The target is region 4 of a sigma-70 factor from Anaerotignum, a bacterial protein that helps RNA polymerase recognize promoters.

Target sequence: MTLEELREAQKISRDIIKLLDEKDKAEAAGDLAEVERLYHDMRICNYKLRTIKAAIDRIPDLRIRTAAICRYLLDMSWRDVAQHLGQEETPDGIRAALERHIRKCGGMYDE

The binder is a nanobody, numbered sequentially along its chain rather than by an antibody scheme.

Starting sequence: EVQLVESGGGVVQPGGSLRLSCVASRIISDERPGAWYRQTPGNQRDWLATILSGGSTMYADSVKGRFTVSRDNAKNTVYLQMNSLRPEDTALYYCRDVDYFYWGQGTLVTVSS

Predicted starting complex, target first:
């Protein structure tokens, strides 16, 4: 798993919210065919996120695993992530530790 | 498919309390993780609180000390207890599944005199 894949998951998470907004508009307009098409697109996005989540779940370090979930899958800020990991964590510190871990172990979790 | 349904929204006076529930249509896991967000018109969905499978809880600064996320695994339900509500807490509240990333439909909370 690479940093590019993590950033793609973040984009997919944001895309789901856009799809939900479009679904709400389609429901209000009574366009049931569009609603079904949007749900189909969201299911594809959710499947991609679950695949990336499975790769994150293989990270042995709980701190790094939790940071990856919160930042890239839940779209929490690095500040929020650092606050929850402990008083001694900084936003830049946890980001750097995660990126260093992913670069060192890049591709090994895909096996 | 799993559906998430939020409930417990309504109109409440400033300083009041509400408890939101997020029920999954099927049992997802024994220790169901979940997250809560809210949205006001013209803005993005703001993350509020998360409960992870291991029971760890996390809160945004704007709600820390006032809101509590919890769960009842036997009922497939994640809760958001909201205390000391303020007019700026008026929003649509959404839950999200952390394992499969499903969203609920939202429940409206209005804090008004």
């Amino acid at each position: 798993m690479t940093l590019e894949e993590l950033r793609e998951a973040q984009k997919i998470s944001r895309d789901i919210i856009k799809l939900l907004d479009e679904k709400d508009k389609a429901e209000a307009a009574g366009d049931l065919a569009e609603v079904e098409r949007l749900y189909h697109d969201m299911r594809i996005c959710n499947y991609k996120l679950r695949t990336i989540k499975a790769a994150i779940d293989r990270i042995p370090d709980l701190r790094i695993r939790t940071a990856a979930i919160c930042r890239y899958l839940l779209d929490m800020s690095w500040r929020d992530v650092a606050q929850h990991l402990g008083q001694e964590e900084t936003p830049d510190g946890i980001r750097a530790a995660l990126e260093r871990h992913i670069r060192k172990c890049g591709g090994m979790y895909d096996e | 498919e799993v559906q998430l349904v939020e409930s417990g929204g309504g109109v409440v006076q400033p300083g009041g309390s509400l408890r939101l529930s997020c029920v999954a249509s099927r049992i997802i896991s024994d220790e169901r993780p979940g997250a809560w967000y809210r949205q006001t018109p013209g803005n993005q969905r703001d993350w509020l609180a998360t409960i992870l499978s291991g029971g760890s809880t996390m809160y945004a600064d704007s709600v820390k000390g006032r809101f509590t996320v919890s769960r009842d695994n036997a009922k497939n339900t994640v809760y958001l207890q909201m205390n000391s509500l303020r007019p700026e807490d008026t929003a649509l509240y959404y839950c999200r599944d952390v394992d499969y990333f499903y969203w609920g439909q939202g429940t409206l909370v209005t804090v008004s005199s």

The site on the target is mostly helical. It combines nonpolar residues such as I17, L20, L49, L73, L74 and the loop residue M76 with polar ones such as R50, K53, R79 and H84. All structures and effects described here come from modelling, so they are plausible but untested predictions. Each candidate mutates the incumbent, the best design so far, and is compared with it.

## Candidate 1

Problem: What does R96→Y do in the binder's CDR3?

Solution: Predicted binding is reduced. R96 hydrogen bonds to the backbone of target L73, whereas tyrosine rests against target L74. Binder D61 also loses its salt bridge to target R79. The new nonpolar contact apparently cannot repay these polar losses.

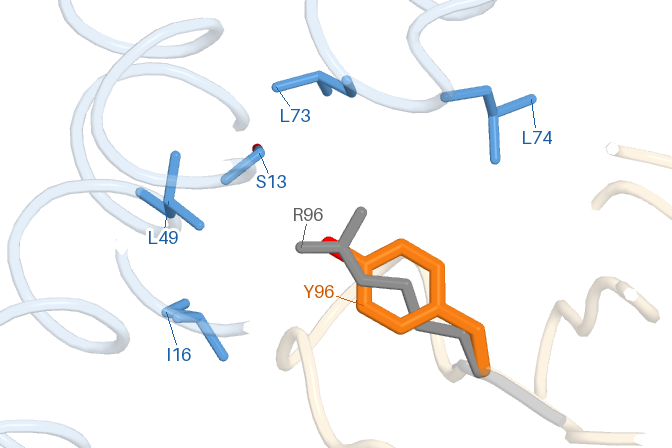
R96→Y near target L73 and L74, with the old side chain gray, the new one orange and target residues blue. In every panel, a dashed line is a polar contact in that particular model; some don't hold up in repeat predictions, and the text doesn't count them.

## Candidate 2

Problem: How does the binder fare with F101→Y in CDR3?

Solution: Computed binding drops sharply. F101 nestles among target L49, R50, K53 and L73, but with tyrosine the model cannot place the binder reliably. The added hydroxyl may suit this snug, largely hydrocarbon setting poorly.

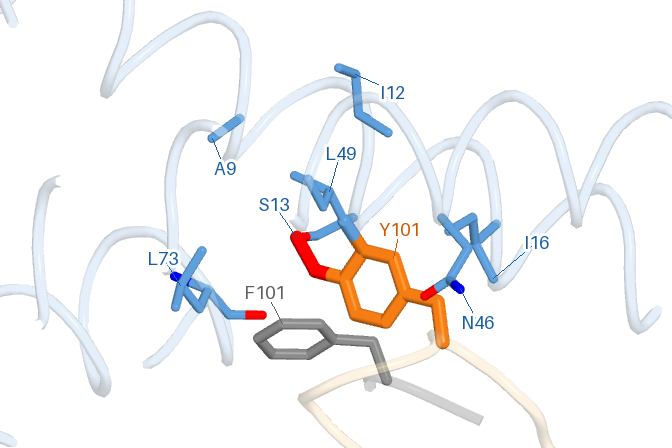
F101→Y with target I16, L49 and L73.

## Candidate 3

Problem: What follows from M58→H/D99→Y, in CDR2 and CDR3?

Solution: The pair is predicted to impair binding severely. In the incumbent, M58 lies against target C70, M76 and H84, and D99 forms a salt bridge with target K53. The candidate has no dependable bound structure, and neither mutation can be singled out.

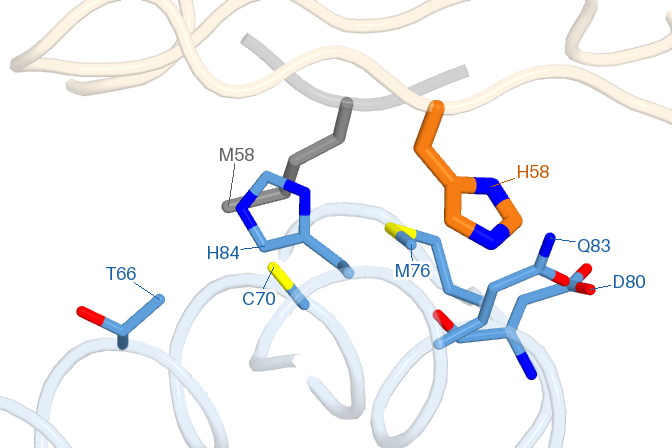
M58→H with target C70, M76 and H84.

## Candidate 4

Problem: What is the effect of M58→Q/F101→L?

Solution: Predicted binding is greatly reduced, and the binder's placement becomes uncertain. Glutamine puts a polar amide beside target C70 and M76, while leucine removes the ring next to target L49 and L73. Either could disturb the fit.

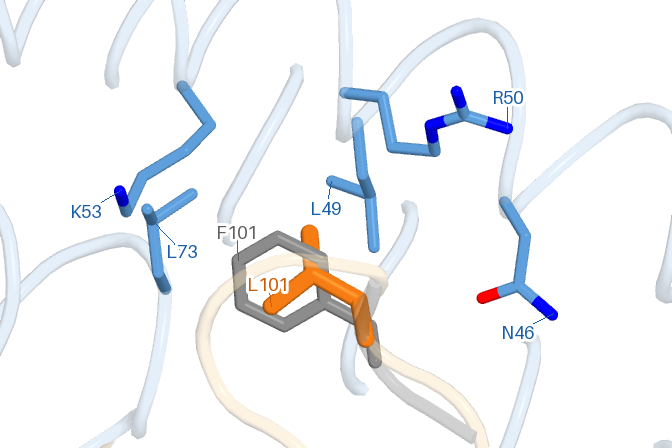
F101→L with target L49, R50, K53 and L73.

## Candidate 5

Problem: Where does D30→R/M58→S, in CDR1 and CDR2, leave the design?

Solution: Predicted binding is essentially unchanged, so the incumbent stays. Binder position 30 has no lasting target contact with either residue. Serine gives up target C70 and M76 but hydrogen bonds to target H84, which binder L52 and S56 now also engage. Binder T50 reaches target M76, while contacts with target Q83 and R50 lapse. Gains and losses seem to cancel.

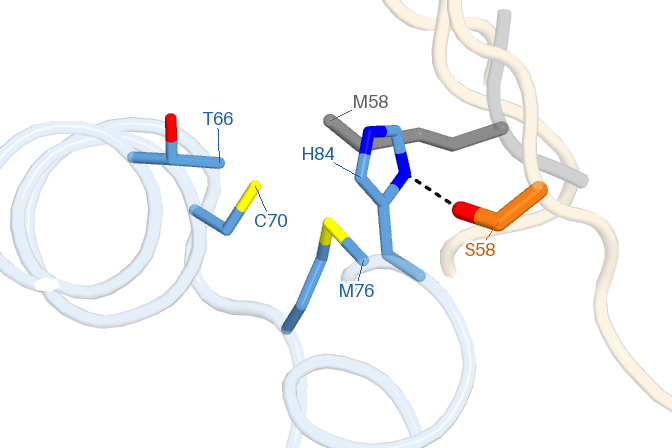
M58→S with target C70, M76 and H84.

## Candidate 6

Problem: How does CDR3 respond to R96→F/D99→W?

Solution: Computed binding falls steeply, leaving no trustworthy model of the complex. The aromatic replacements cannot reproduce R96's hydrogen bond to the target L73 backbone or D99's salt bridge to target K53. Their individual effects remain unknown.

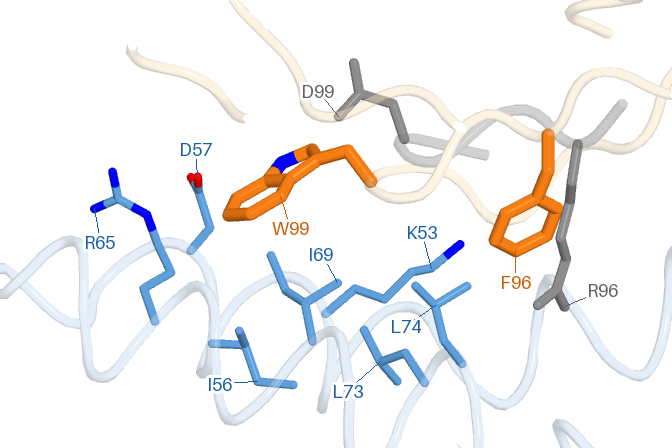
R96→F/D99→W with target K53, L73 and L74.

## Candidate 7

Problem: What happens with T57→S/F101→R, in CDR2 and CDR3?

Solution: A large loss of binding is predicted, with no convincing bound arrangement. Binder T57 only grazes target H84, whereas F101 is well surrounded. Arginine there would bring positive charge near target R50 and K53, a plausible cause that this pair does not isolate.

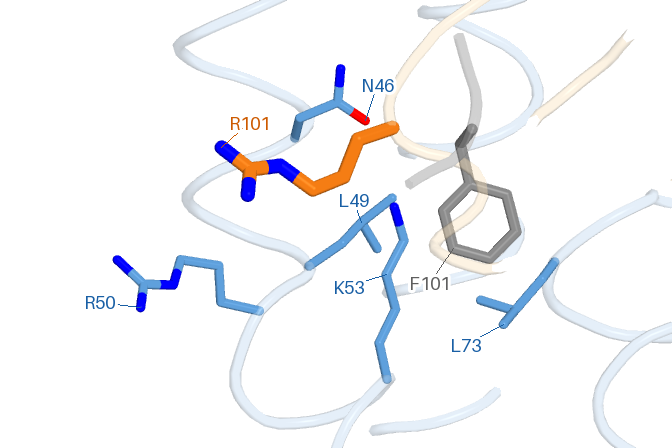
F101→R with target L49, R50 and K53.

## Candidate 8

Problem: How does M58→Q/Y100→F, in CDR2 and CDR3, compare?

Solution: Predicted binding is much reduced, and the model settles on no clear placement. Binder Y100, which leans on target R50, loses only its hydroxyl. Both candidates containing Q58 fare badly, casting suspicion on glutamine beside target C70 and M76, though it is never tested alone.

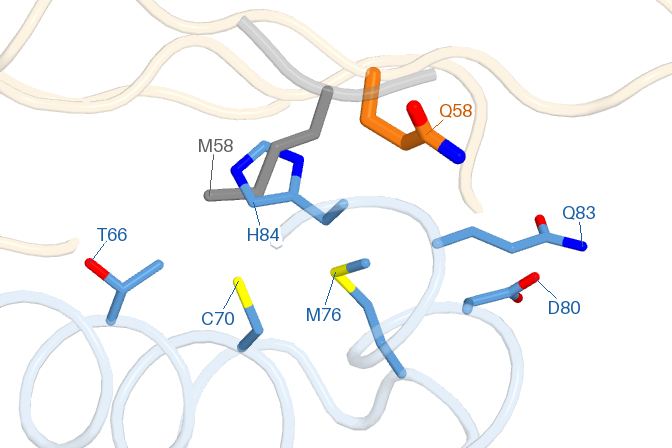
M58→Q with target C70, M76 and H84.

## Candidate 9

Problem: What does R96→H do?

Solution: It is predicted to impair binding. Histidine just brushes target L74 and loses arginine's hydrogen bond to the target L73 backbone. Binder E1 also loses its salt bridge to target R43. Like tyrosine, this ring may lack arginine's flexible reach.

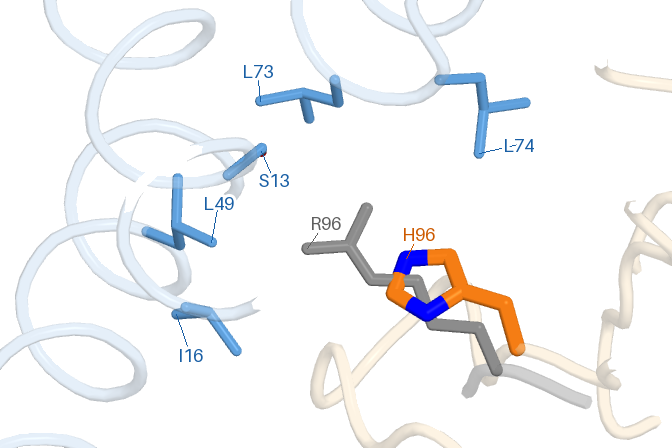
R96→H with target L73 and L74.

## Candidate 10

Problem: What comes of Y59→W/V98→W, in CDR2 and CDR3?

Solution: Computed binding goes far down. Originally, the backbone of Y59 hydrogen bonds to target H84, and V98 sits against target L74. With the tryptophans, no reliable complex emerges. Crowding is possible, particularly in place of the small valine, but unproven.

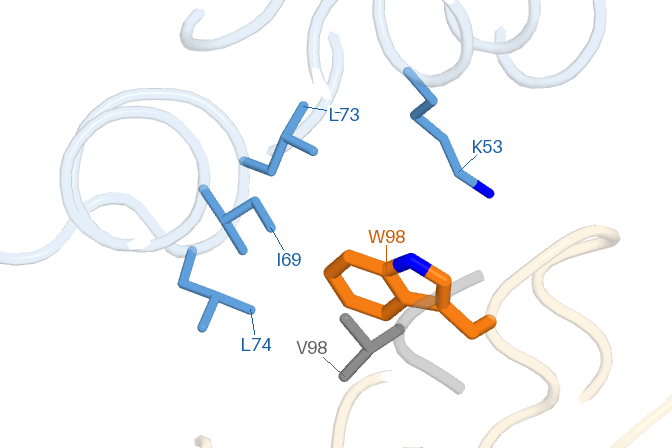
V98→W with target K53, I69, L73 and L74.

## Candidate 11

Problem: How does Y100→D affect the design?

Solution: Predicted binding is reduced. Tyrosine lies against target R50, and aspartate forms a salt bridge with it instead. The ring's broad contact may be worth more than a charge pair that must compete with water.

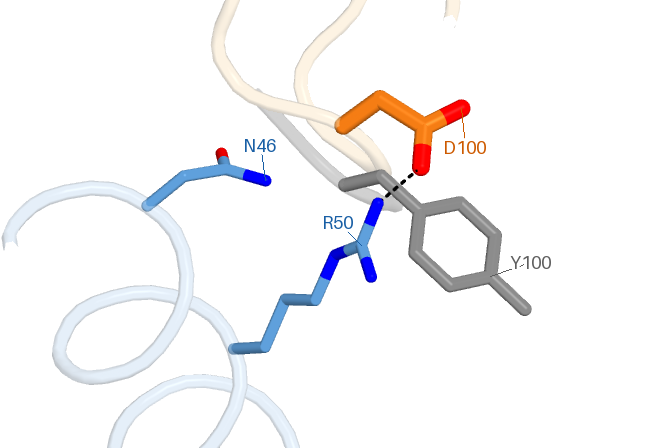
Y100→D with target N46 and R50.

## Candidate 12

Problem: What is the result of P33→E/T57→D, in CDR1 and CDR2?

Solution: Predicted binding is improved, and this candidate becomes the incumbent. P33 has no stable target contact, but glutamate forms a salt bridge with target K53. Binder position 57 only skims target H84, before and after. The added charge pair is the likelier explanation, although the mutations are not tested separately.

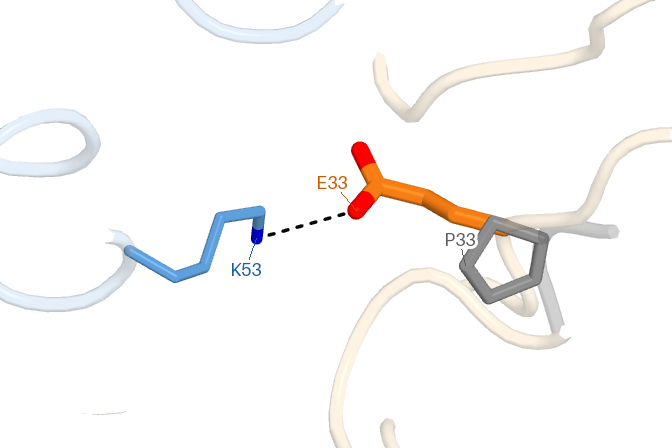
P33→E with target K53.

## Candidate 13

Problem: What does L52→V/M58→W do in CDR2?

Solution: The pair is predicted to impair binding heavily. Binder position 52 remains in light contact near target T66. Tryptophan keeps methionine's partners, target C70, M76 and H84, and adds T66. Elsewhere, binder R45 gains a salt bridge to target D24, but hydrogen bonds to target S13, L74 and Q83 disappear, and binder D99 nears the like-charged target D57. The bulky ring may shift the whole binder.

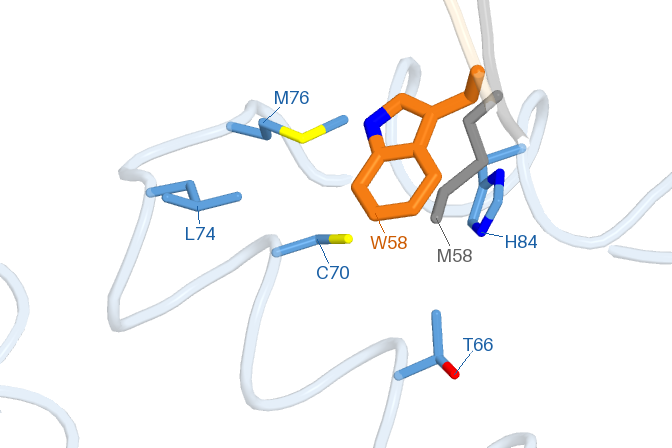
M58→W with target T66, C70, M76 and H84.

## Candidate 14

Problem: How does F101→N/Y102→M in CDR3 fare?

Solution: Computed binding goes down. Asparagine hydrogen bonds to target N46 and still meets target L49, but gives up the ring's contacts with target R50, K53 and L73. Binder position 102 loses its faint touch on target N46. New framework bonds to target D21 and D24 accompany lost ones to target S13, L74 and Q83. The missing ring probably matters, given the other candidates that replace F101.

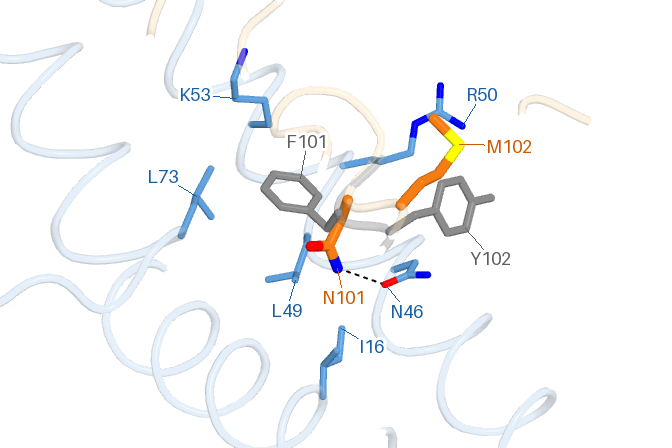
F101→N/Y102→M with target N46, L49 and L73.

## Candidate 15

Problem: What follows from T50→V/D99→Q, in CDR2 and CDR3?

Solution: Computed binding goes up, and both mutations enter the incumbent. Valine keeps threonine's contact with target L74, replacing a hydroxyl with a methyl group that plausibly suits leucine better. Glutamine gives up the salt bridge to target K53, perhaps affordable now that binder E33 supplies one. Binder Q44 and R45 gain contact with target I17 and L20, while some hydrogen bonds lapse and E33 nears the like-charged target D57. Credit cannot be assigned to either mutation alone.

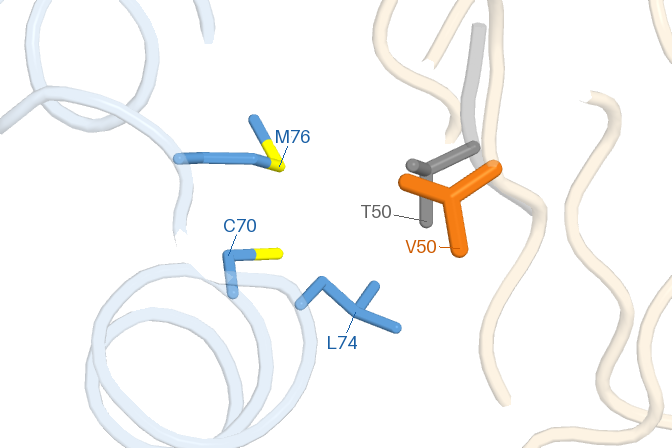
T50→V with target C70, L74 and M76.

## Candidate 16

Problem: What is the effect of M58→R?

Solution: This mutation is predicted to improve binding and is carried forward. Arginine retains target C70 and M76, exchanges target H84 for V81 and Q83, and hydrogen bonds to the V81 backbone. Its long stem appears to do methionine's job while its tip adds a polar anchor. Binder V50 also gains target M76, and binder W47 regains target D80, though binder V98 loosens from target L74.

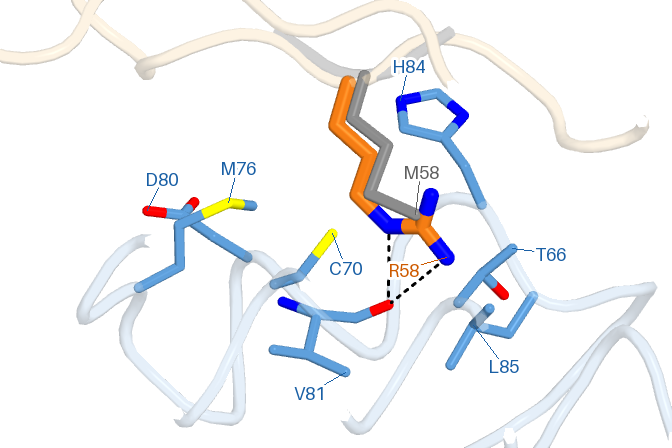
M58→R with target C70, M76, D80 and V81.

## Candidate 17

Problem: Where does R58→A/V98→G leave the design?

Solution: Predicted binding is sharply reduced. Alanine meets only target H84, losing arginine's nonpolar contacts and its bond to the target V81 backbone. Glycine sheds valine's light contacts with target I69 and L74 and may make CDR3 floppier. Restored hydrogen bonds to the target L73 and L74 backbone apparently cannot compensate for the paired truncations.

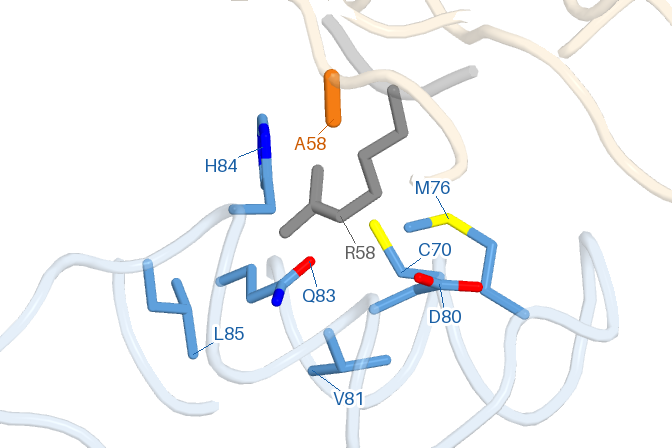
R58→A with target C70, M76, V81 and H84.

## Candidate 18

Problem: What does R96→P do?

Solution: Computed binding falls a long way. In this incumbent, R96 only lightly touches target I16, L49, L73 and L74, and proline keeps none of those contacts. Binder Q44 and V50 also lose contacts. The direct losses hardly explain so large a drop, and proline may distort the base of CDR3.

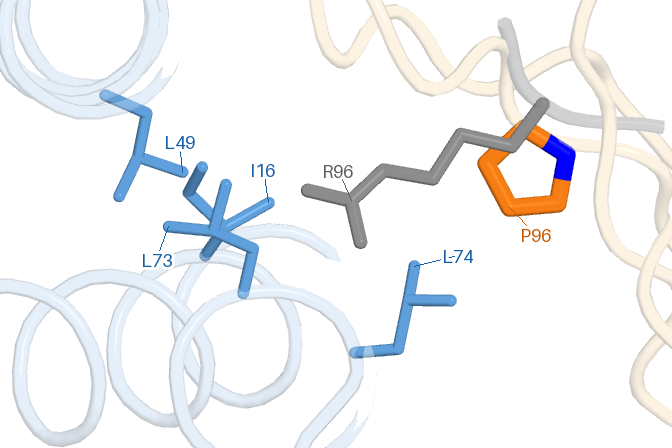
R96→P with target I16, L49, L73 and L74.

## What the target wants

The best design overall is candidate 16, which carries P33→E/T50→V/T57→D/M58→R/D99→Q. Its interface is modelled with confidence, and its predicted binding is far better than that of the starting design.

Final sequence: EVQLVESGGGVVQPGGSLRLSCVASRIISDEREGAWYRQTPGNQRDWLAVILSGGSDRYADSVKGRFTVSRDNAKNTVYLQMNSLRPEDTALYYCRDVQYFYWGQGTLVTVSS

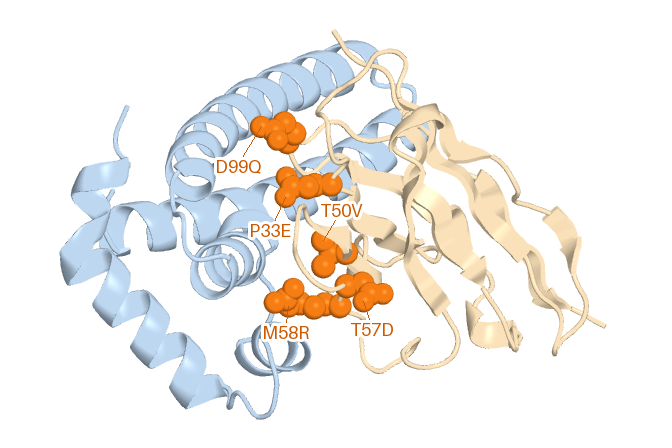
The final complex, with the target pale blue, the binder pale orange and the mutated side chains as orange spheres.

The predictions favor nonpolar cover for the target's hydrophobic residues. Binder F101 sits among target L49, R50, K53 and L73, and binder V50 meets target L74 and M76. The framework contributes too, with W47 on target M76 and with Q44, R45 and W103 covering the patch around target I17 and L20.

Around these contacts, the predictions favor well-placed polar groups. Arginine at binder position 58 spans target C70 and M76 and bonds to the V81 backbone. Target K53 takes a salt bridge from binder E33 and a hydrogen bond from Q99, while binder D61 pairs with target R79. Target R50 is better served by the ring of binder Y100 than by aspartate.

The models argue against replacing binder F101, even with tyrosine, or R96, even where its contacts look slight. Large aromatics at binder positions 58, 98 and 99 also appear unfavorable, although that evidence comes only from paired mutations. A new salt bridge or a wider contact is worth having only if the rest of the predicted interface holds.